# Fitting a minibinder to a YhcG N-terminal domain

This site on a bacterial YhcG N-terminal domain-containing protein poses a mixed chemical problem. A binder must cover aliphatic helix faces and aromatic rings while accommodating charged side chains and exposed loop backbone. All structures and outcomes here are model predictions, untested by experiment.

Target sequence: MDKKLIVRSPLYQELIEAIGRILIEGRSKALQAVNMALVRTNWEIGRYIVEYEQKGNERAEYGAELLNRLSHDLTIAYGKGFSRSNIIYIRKFYLCFPKSETVSPLLSWSHYFEILKADNELEINFYAKQCEQENWSID

Starting 68-residue binder: DEEYKRIAKEFFDLLAEEDFENEAYAKELYSLAQQALALQPKSSSPASKIVRRLVREVAEALAKALSQ

This is the structural model for those sequences.
């Protein structure tokens, strides 16, 4: 085959570009599954924290003291990803999105971490919907 | 069980960087996930089950991404 005929064909270049887009999309979807796994795991951890607080720990252990202890113990067991700041937002995540169906499959934990810094649930829900609709980059 | 804890810590420390589009990073994270899955933790606590499920799900997703 004459490489000049194949390489210069507009149809051949369109084929190459279409194949490239399919490969990039496939990898992107697989990487989104990693994000979803992390996000849903953090949601589940948040649920366990909130349920522990509701089931009868009526003492001063609630709030900051519980979260400090959890951060300490989980950091020892599972590493730096369980900073006090991260656990605070993991708990808040469940409180703001108590139905797992409201957790977006398109948002990473880093997206939620930044969104959850907002002052109230109305802003948080607004930003989550906007971020999902507009596919904001993490910044 | 100490080997499992060490590997799990390394996995979570690396996972927290969320550099998933970096191929070298993804390969290292996948390797740690596979190492953790090859070991059996002694604990069957809810936390241990959540961790192992996360490790498995991340490994499965990375296997697909790296095969592209």
């Amino acid at each position: 085959m004459d490489k000049k005929l194949i390489v210069r064909s507009p149809l051949y270049q369109e084929l190459i570009e279409a194949i490239g887009r399919i490969l990039i999309e496939g990898r992107s979807k697989a990487l989104q599954a990693v994000n979803m796994a992390l996000v849903r795991t953090n949601w589940e951890i948040g649920r366990y924290i909130v349920e522990y607080e509701q089931k009868g720990n009526e003492r001063a252990e609630y709030g900051a003291e519980l979260l400090n202890r959890l951060s300490h113990d989980l950091t020892i067991a599972y590493g730096k990803g369980f900073s006090r700041s991260n656990i605070i937002y993991i708990r808040k995540f469940y409180l703001c999105f108590p139905k797992s169906e409201t957790v977006s499959p398109l948002l990473s934990w880093s997206h939620y971490f930044e969104i959850l810094k907002a002052d109230n649930e109305l802003e948080i829900n607004f930003y989550a919907k906007q971020c999902e609709q507009e596919n904001w980059s993490i910044d | 069980d100490e080997e499992y804890k060490r590997i799990a810590k390394e996995f979570f420390d690396l996972l927290a960087e969320e550099d998933f589009e970096n191929e070298a990073y993804a390969k290292e994270l996948y390797s740690l996930a596979q190492q953790a899955l090859a070991l059996q933790p002694k604990s069957s606590s809810p936390a241990s089950k959540i961790v192992r499920r996360l490790v498995r799900e991340v490994a499965e997703a990375l296997a697909k991404a790296l095969s592209q």

The binder meets the target through its first helix, a loop and its third helix. Each trial changes the template, meaning the best binder so far, and is compared with it.

## Across the two binding helices

Problem 1. Is the Ile50→Arg, Ala61→Lys version predicted to be a better binder?

Solution. No, a poorer one. In the template, Ile50 lies against target Tyr48, and Ala61 against target Ala33 and Val34. The variant cannot be placed reliably. Long, charged side chains probably suit these nonpolar contacts badly, though either change could be responsible.

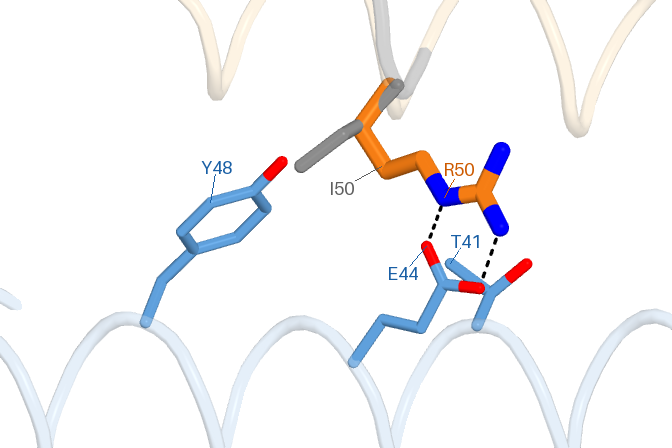
Ile50→Arg near target Thr41, Glu44 and Tyr48, with the old side chain gray, the new one orange and target residues blue. These views use one predicted model apiece and draw its polar contacts as dashes; only those that persist from model to model count as bonds in the text.

Problem 2. With Ala8→Val and Asp13→Leu, does the modelled hold differ?

Solution. Not really, so the template stays. Valine, like alanine, only grazes target Tyr78. Asp13 touches target Lys80 and hydrogen-bonds to its backbone, whereas leucine makes no lasting contact, suggesting that this bond is dispensable.

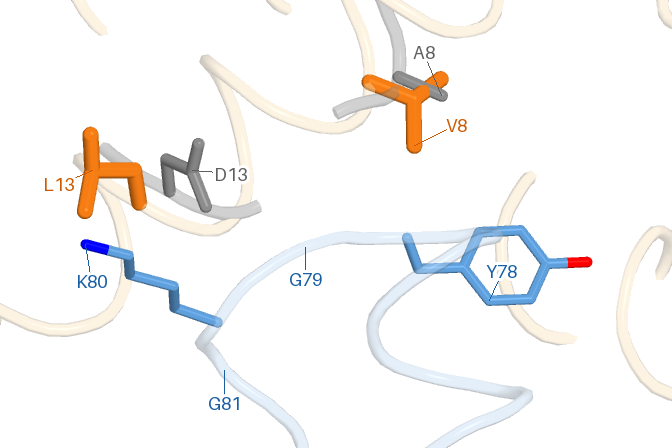
Ala8→Val and Asp13→Leu, with target Tyr78, Gly79 and Lys80.

Problem 3. Would Leu54→Asp loosen the predicted grip?

Solution. Yes, greatly. Leu54 rests against target Ala37 and Thr41, and with aspartate no dependable pose emerges. The likely cost is losing hydrophobic contact while burying a charge that prefers water.

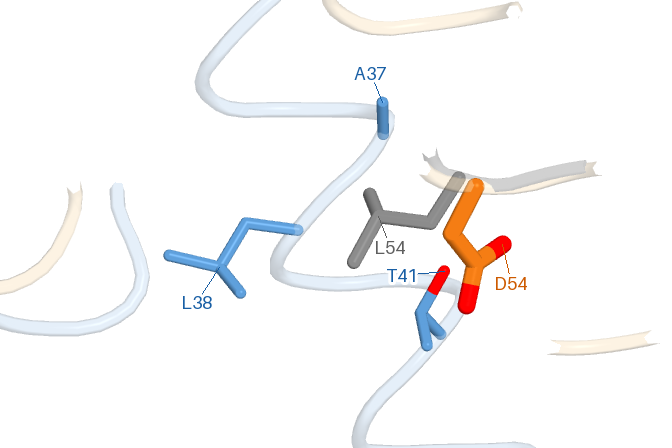
Leu54→Asp laid onto the template's pose, with target Ala37, Leu38 and Thr41.

## The first helix and its neighbouring loop

Problem 4. Does Lys9→Gly improve predicted binding?

Solution. No, it stays about the same, and the template stands. Lys9 hydrogen-bonds to the backbone of target Ile76 and lies along Ile76 through Gly79. Glycine merely brushes Tyr78 and Gly79, so the lysine's extensive contact apparently contributes little overall.

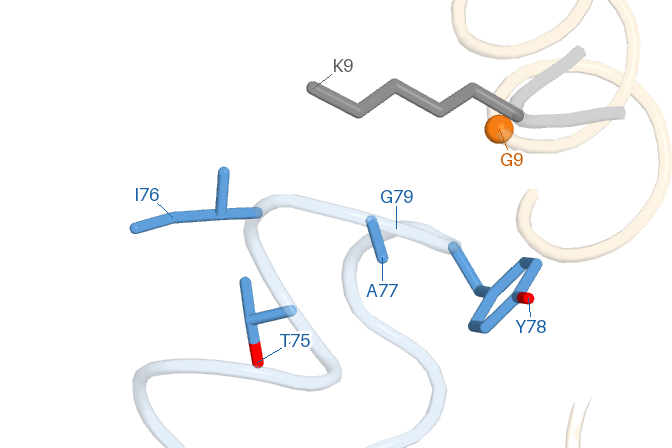
Lys9→Gly beside target Ile76, Ala77, Tyr78 and Gly79.

Problem 5. Is Ala8→Ser expected to enhance or reduce affinity?

Solution. Neither is expected, and alanine stays. Both side chains hardly reach target Tyr78, which may be why adding a hydroxyl matters so little.

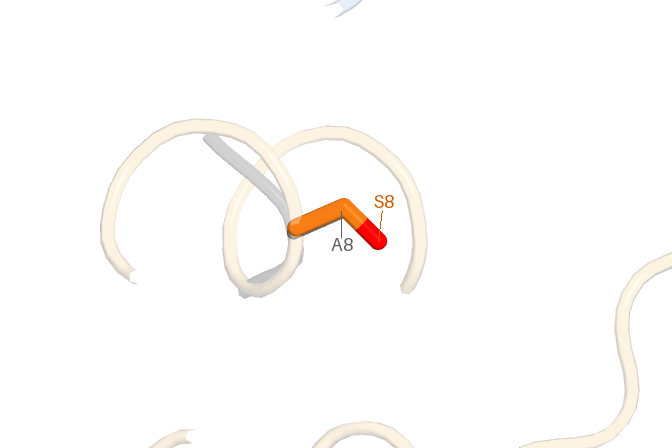
Ala8→Ser, with no target residue close enough to draw.

Problem 6. What does Phe12→Ile do to computed affinity?

Solution. It leaves it essentially alone, so the template is kept. Isoleucine retains phenylalanine's contacts with target Tyr78 and Phe82, while binder Ile50 gains contact with target Ile45. This aromatic patch seems not to require an aromatic partner.

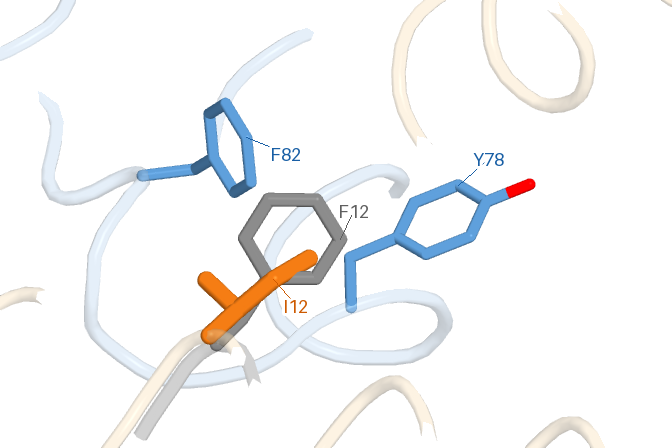
Phe12→Ile beside target Tyr78 and Phe82.

Problem 7. Is the Asp13→Ser, Glu18→Gly version a better binder in the model?

Solution. No, it is poorer and is set aside. The template's Asp13 hydrogen-bonds to target Lys80's backbone, and Glu18 to target Ser110. The variant's placement is uncertain. Since replacing Asp13 was tolerated in trial 2, suspicion falls on losing the glutamate or making its loop more flexible, but neither change is isolated.

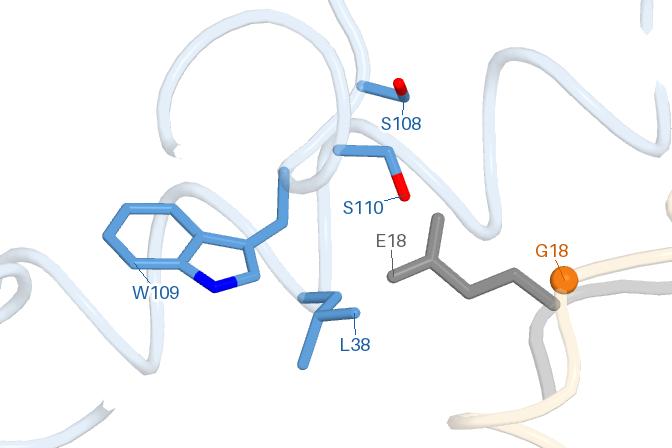
Glu18→Gly near target Leu38, Ser108, Trp109 and Ser110.

## The third helix's far end and the aromatic contacts

Problem 8. With Leu62→Arg and Ala65→Ser, does the predicted hold differ?

Solution. Yes, it weakens, and both are discarded. Leu62 contacts target Val34, while Ala65 touches target Leu31 and hydrogen-bonds through its backbone to Arg27. No trustworthy pose is found for the variant. Together, the polar replacements plausibly spoil a hydrophobic stretch.

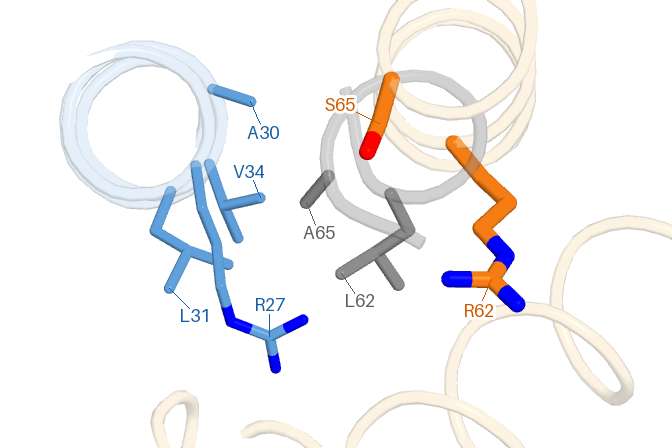
Leu62→Arg and Ala65→Ser laid onto the template's pose, with target Arg27, Leu31 and Val34.

Problem 9. Would Lys64→Met loosen the modelled grip?

Solution. No, it stays much the same, as does the template. Both side chains only skim target Ala30, so removing the charge probably alters little at the interface.

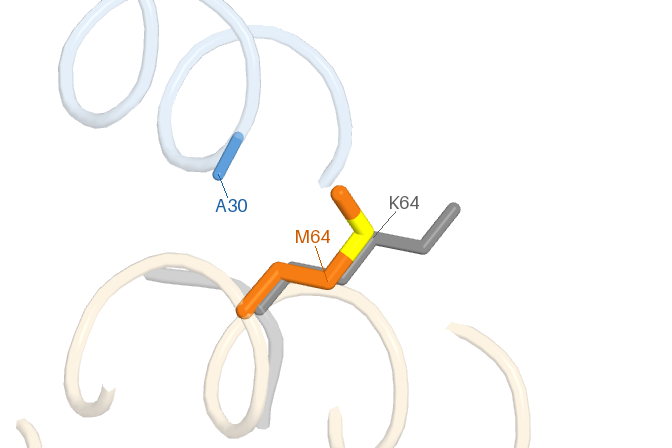
Lys64→Met near target Ala30.

Problem 10. Do Phe12→Tyr and Pro46→Ala improve predicted binding?

Solution. No, it is about level, and neither is kept. Tyrosine keeps the contact with target Phe82 but loses Tyr78. Alanine meets target Tyr48 as proline does, and binder Phe20 gains contact with target Leu31. These small shifts may offset one another.

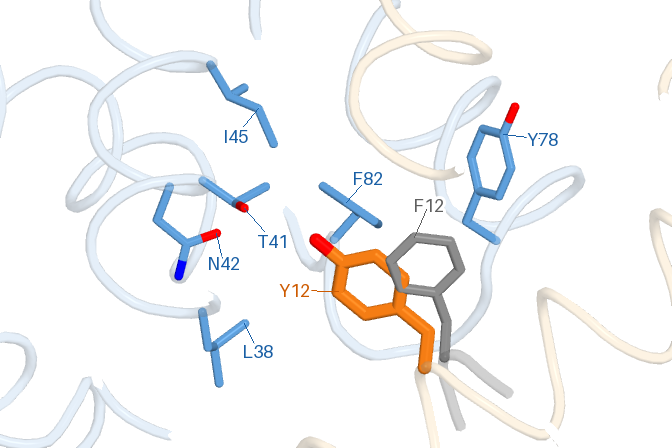
Phe12→Tyr among target Leu38, Ile45, Tyr78 and Phe82.

Problem 11. Is Ala61→Gly expected to enhance or reduce affinity?

Solution. It is expected to enhance it greatly, and this becomes the template. Alanine presses against target Ala33 and Val34, whereas glycine lightly touches Ala30 and Val34. Binder Glu57 now reaches target Ala37. Although glycine usually destabilizes helices, removing the methyl group may let these two settle closer, which also fits the setback involving lysine in trial 1.

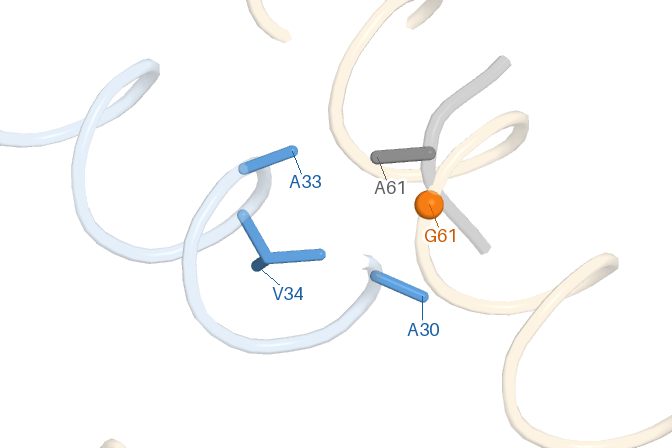
Ala61→Gly facing target Ala30, Ala33 and Val34.

## The hydrophobic centre and its edges

Problem 12. What do Ala8→Leu and Phe12→Met do to computed affinity?

Solution. They raise it, and both join Gly61 in the template. Leucine makes full contact with target Tyr78, which alanine, valine and serine only graze. Methionine keeps phenylalanine's contacts with Tyr78 and Phe82. Longer reach and a flexible neighbour may cover the rings better, but the credit belongs to the pair.

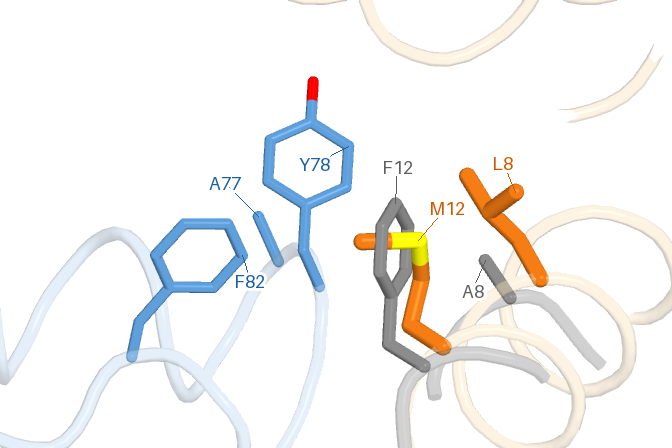
Ala8→Leu and Phe12→Met beside target Ala77, Tyr78 and Phe82.

Problem 13. Is the Lys64→Val version predicted to be a better binder?

Solution. No, they are on par, so lysine stays. Valine turns a glancing contact with target Ala30 into a firm one, but binder Gln68 loses target Gly26. As with methionine, a nonpolar residue here brings no evident net benefit.

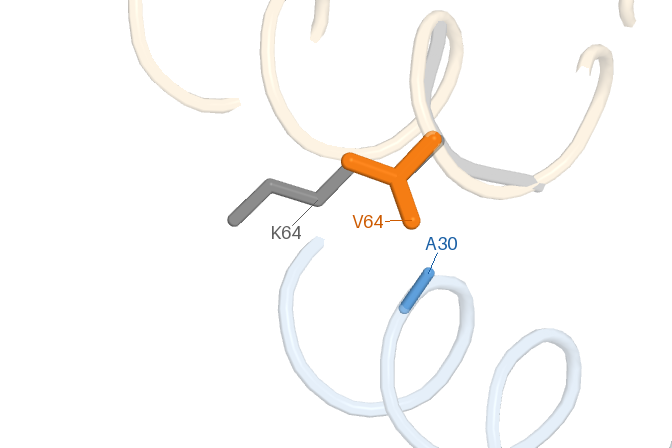
Lys64→Val near target Ala30.

Problem 14. With Leu54→Phe, does the modelled hold differ?

Solution. Yes, it weakens sharply, and leucine stays. Leucine fits against target Ala37 and Thr41, but phenylalanine yields no convincing complex. The rigid ring is probably too bulky. Taken with aspartate's result, this suggests that shape matters here as well as hydrophobicity.

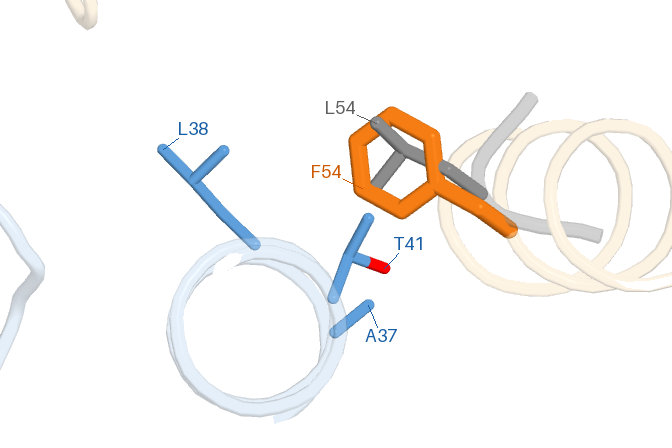
Leu54→Phe near target Ala37, Leu38 and Thr41.

Problem 15. Would Val51→Tyr and Ala65→Tyr loosen the predicted grip?

Solution. Yes, so neither is kept. Tyr51 retains valine's contact with target Tyr78. Tyr65 keeps alanine's contact with target Leu31 and adds contact and a hydrogen bond with Arg27, to which binder Gln68 also newly bonds. However, binder Met12 loses target Phe82, and binder Glu57 loses target Ala37. The added bulk may trade central fit for contacts at the edge.

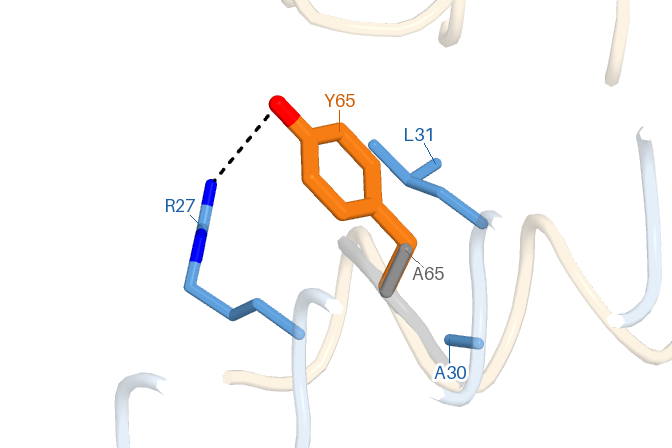
Ala65→Tyr near target Arg27, Ala30 and Leu31.

Problem 16. Do Lys9→Arg and Glu18→Lys improve predicted binding?

Solution. No, it worsens, and the template stands. Arginine loses lysine's hydrogen bond to target Ile76 and only skims Ile76 through Tyr78. Lys18 still touches target Leu38 but loses glutamate's hydrogen bonds to Ser110. Binder Ala16 gains target Lys80, and binder Phe20 trades target Asn35 for Leu38. Since glycine is tolerated at position 9, losing Glu18's hydrogen-bond acceptors is the likelier cause, though it is not tested alone.

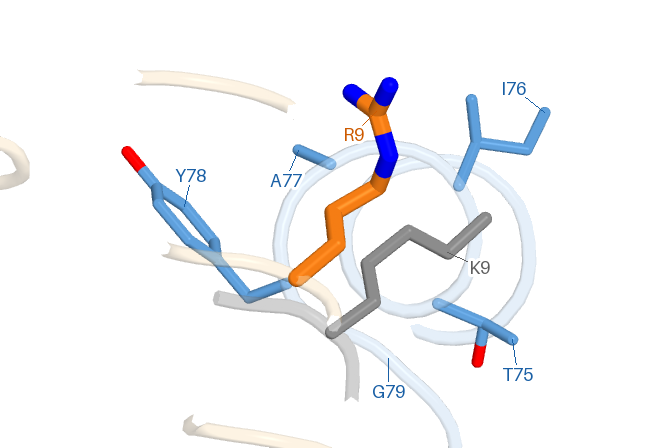
Lys9→Arg beside target Ile76, Ala77 and Tyr78.

## What this target wants

The best design carries Ala8→Leu, Phe12→Met and Ala61→Gly. It is predicted to bind far better than the starting binder, with a confidently modelled interface.

Final sequence: DEEYKRILKEFMDLLAEEDFENEAYAKELYSLAQQALALQPKSSSPASKIVRRLVREVAEGLAKALSQ

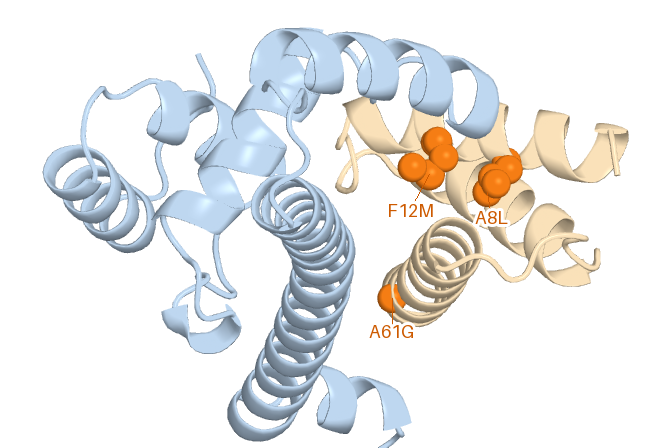
The final complex, with the target pale blue, the binder pale orange and the changed side chains as orange spheres.

The predictions favor a close, mostly nonpolar fit along the binder's third helix: leucine at 54 against target Ala37 and Thr41, and glycine at 61 facing Ala30 and Val34. Binder Ile50, Val51, Leu62 and Ala65 appear worth keeping, although each was changed only in a pair. On the first helix, Leu8 and Met12 together suit target Tyr78 and Phe82.

Among polar contacts, binder Glu18 bonding to target Ser110 looks most valuable, while the salt bridge from binder Arg53 to target Glu44 remains untested. Binder positions 9, 13 and 64 tolerate some substitution. The predictions argue against charge or a bulky ring at 54 and, less firmly, against charged or larger side chains elsewhere along the third helix's nonpolar face.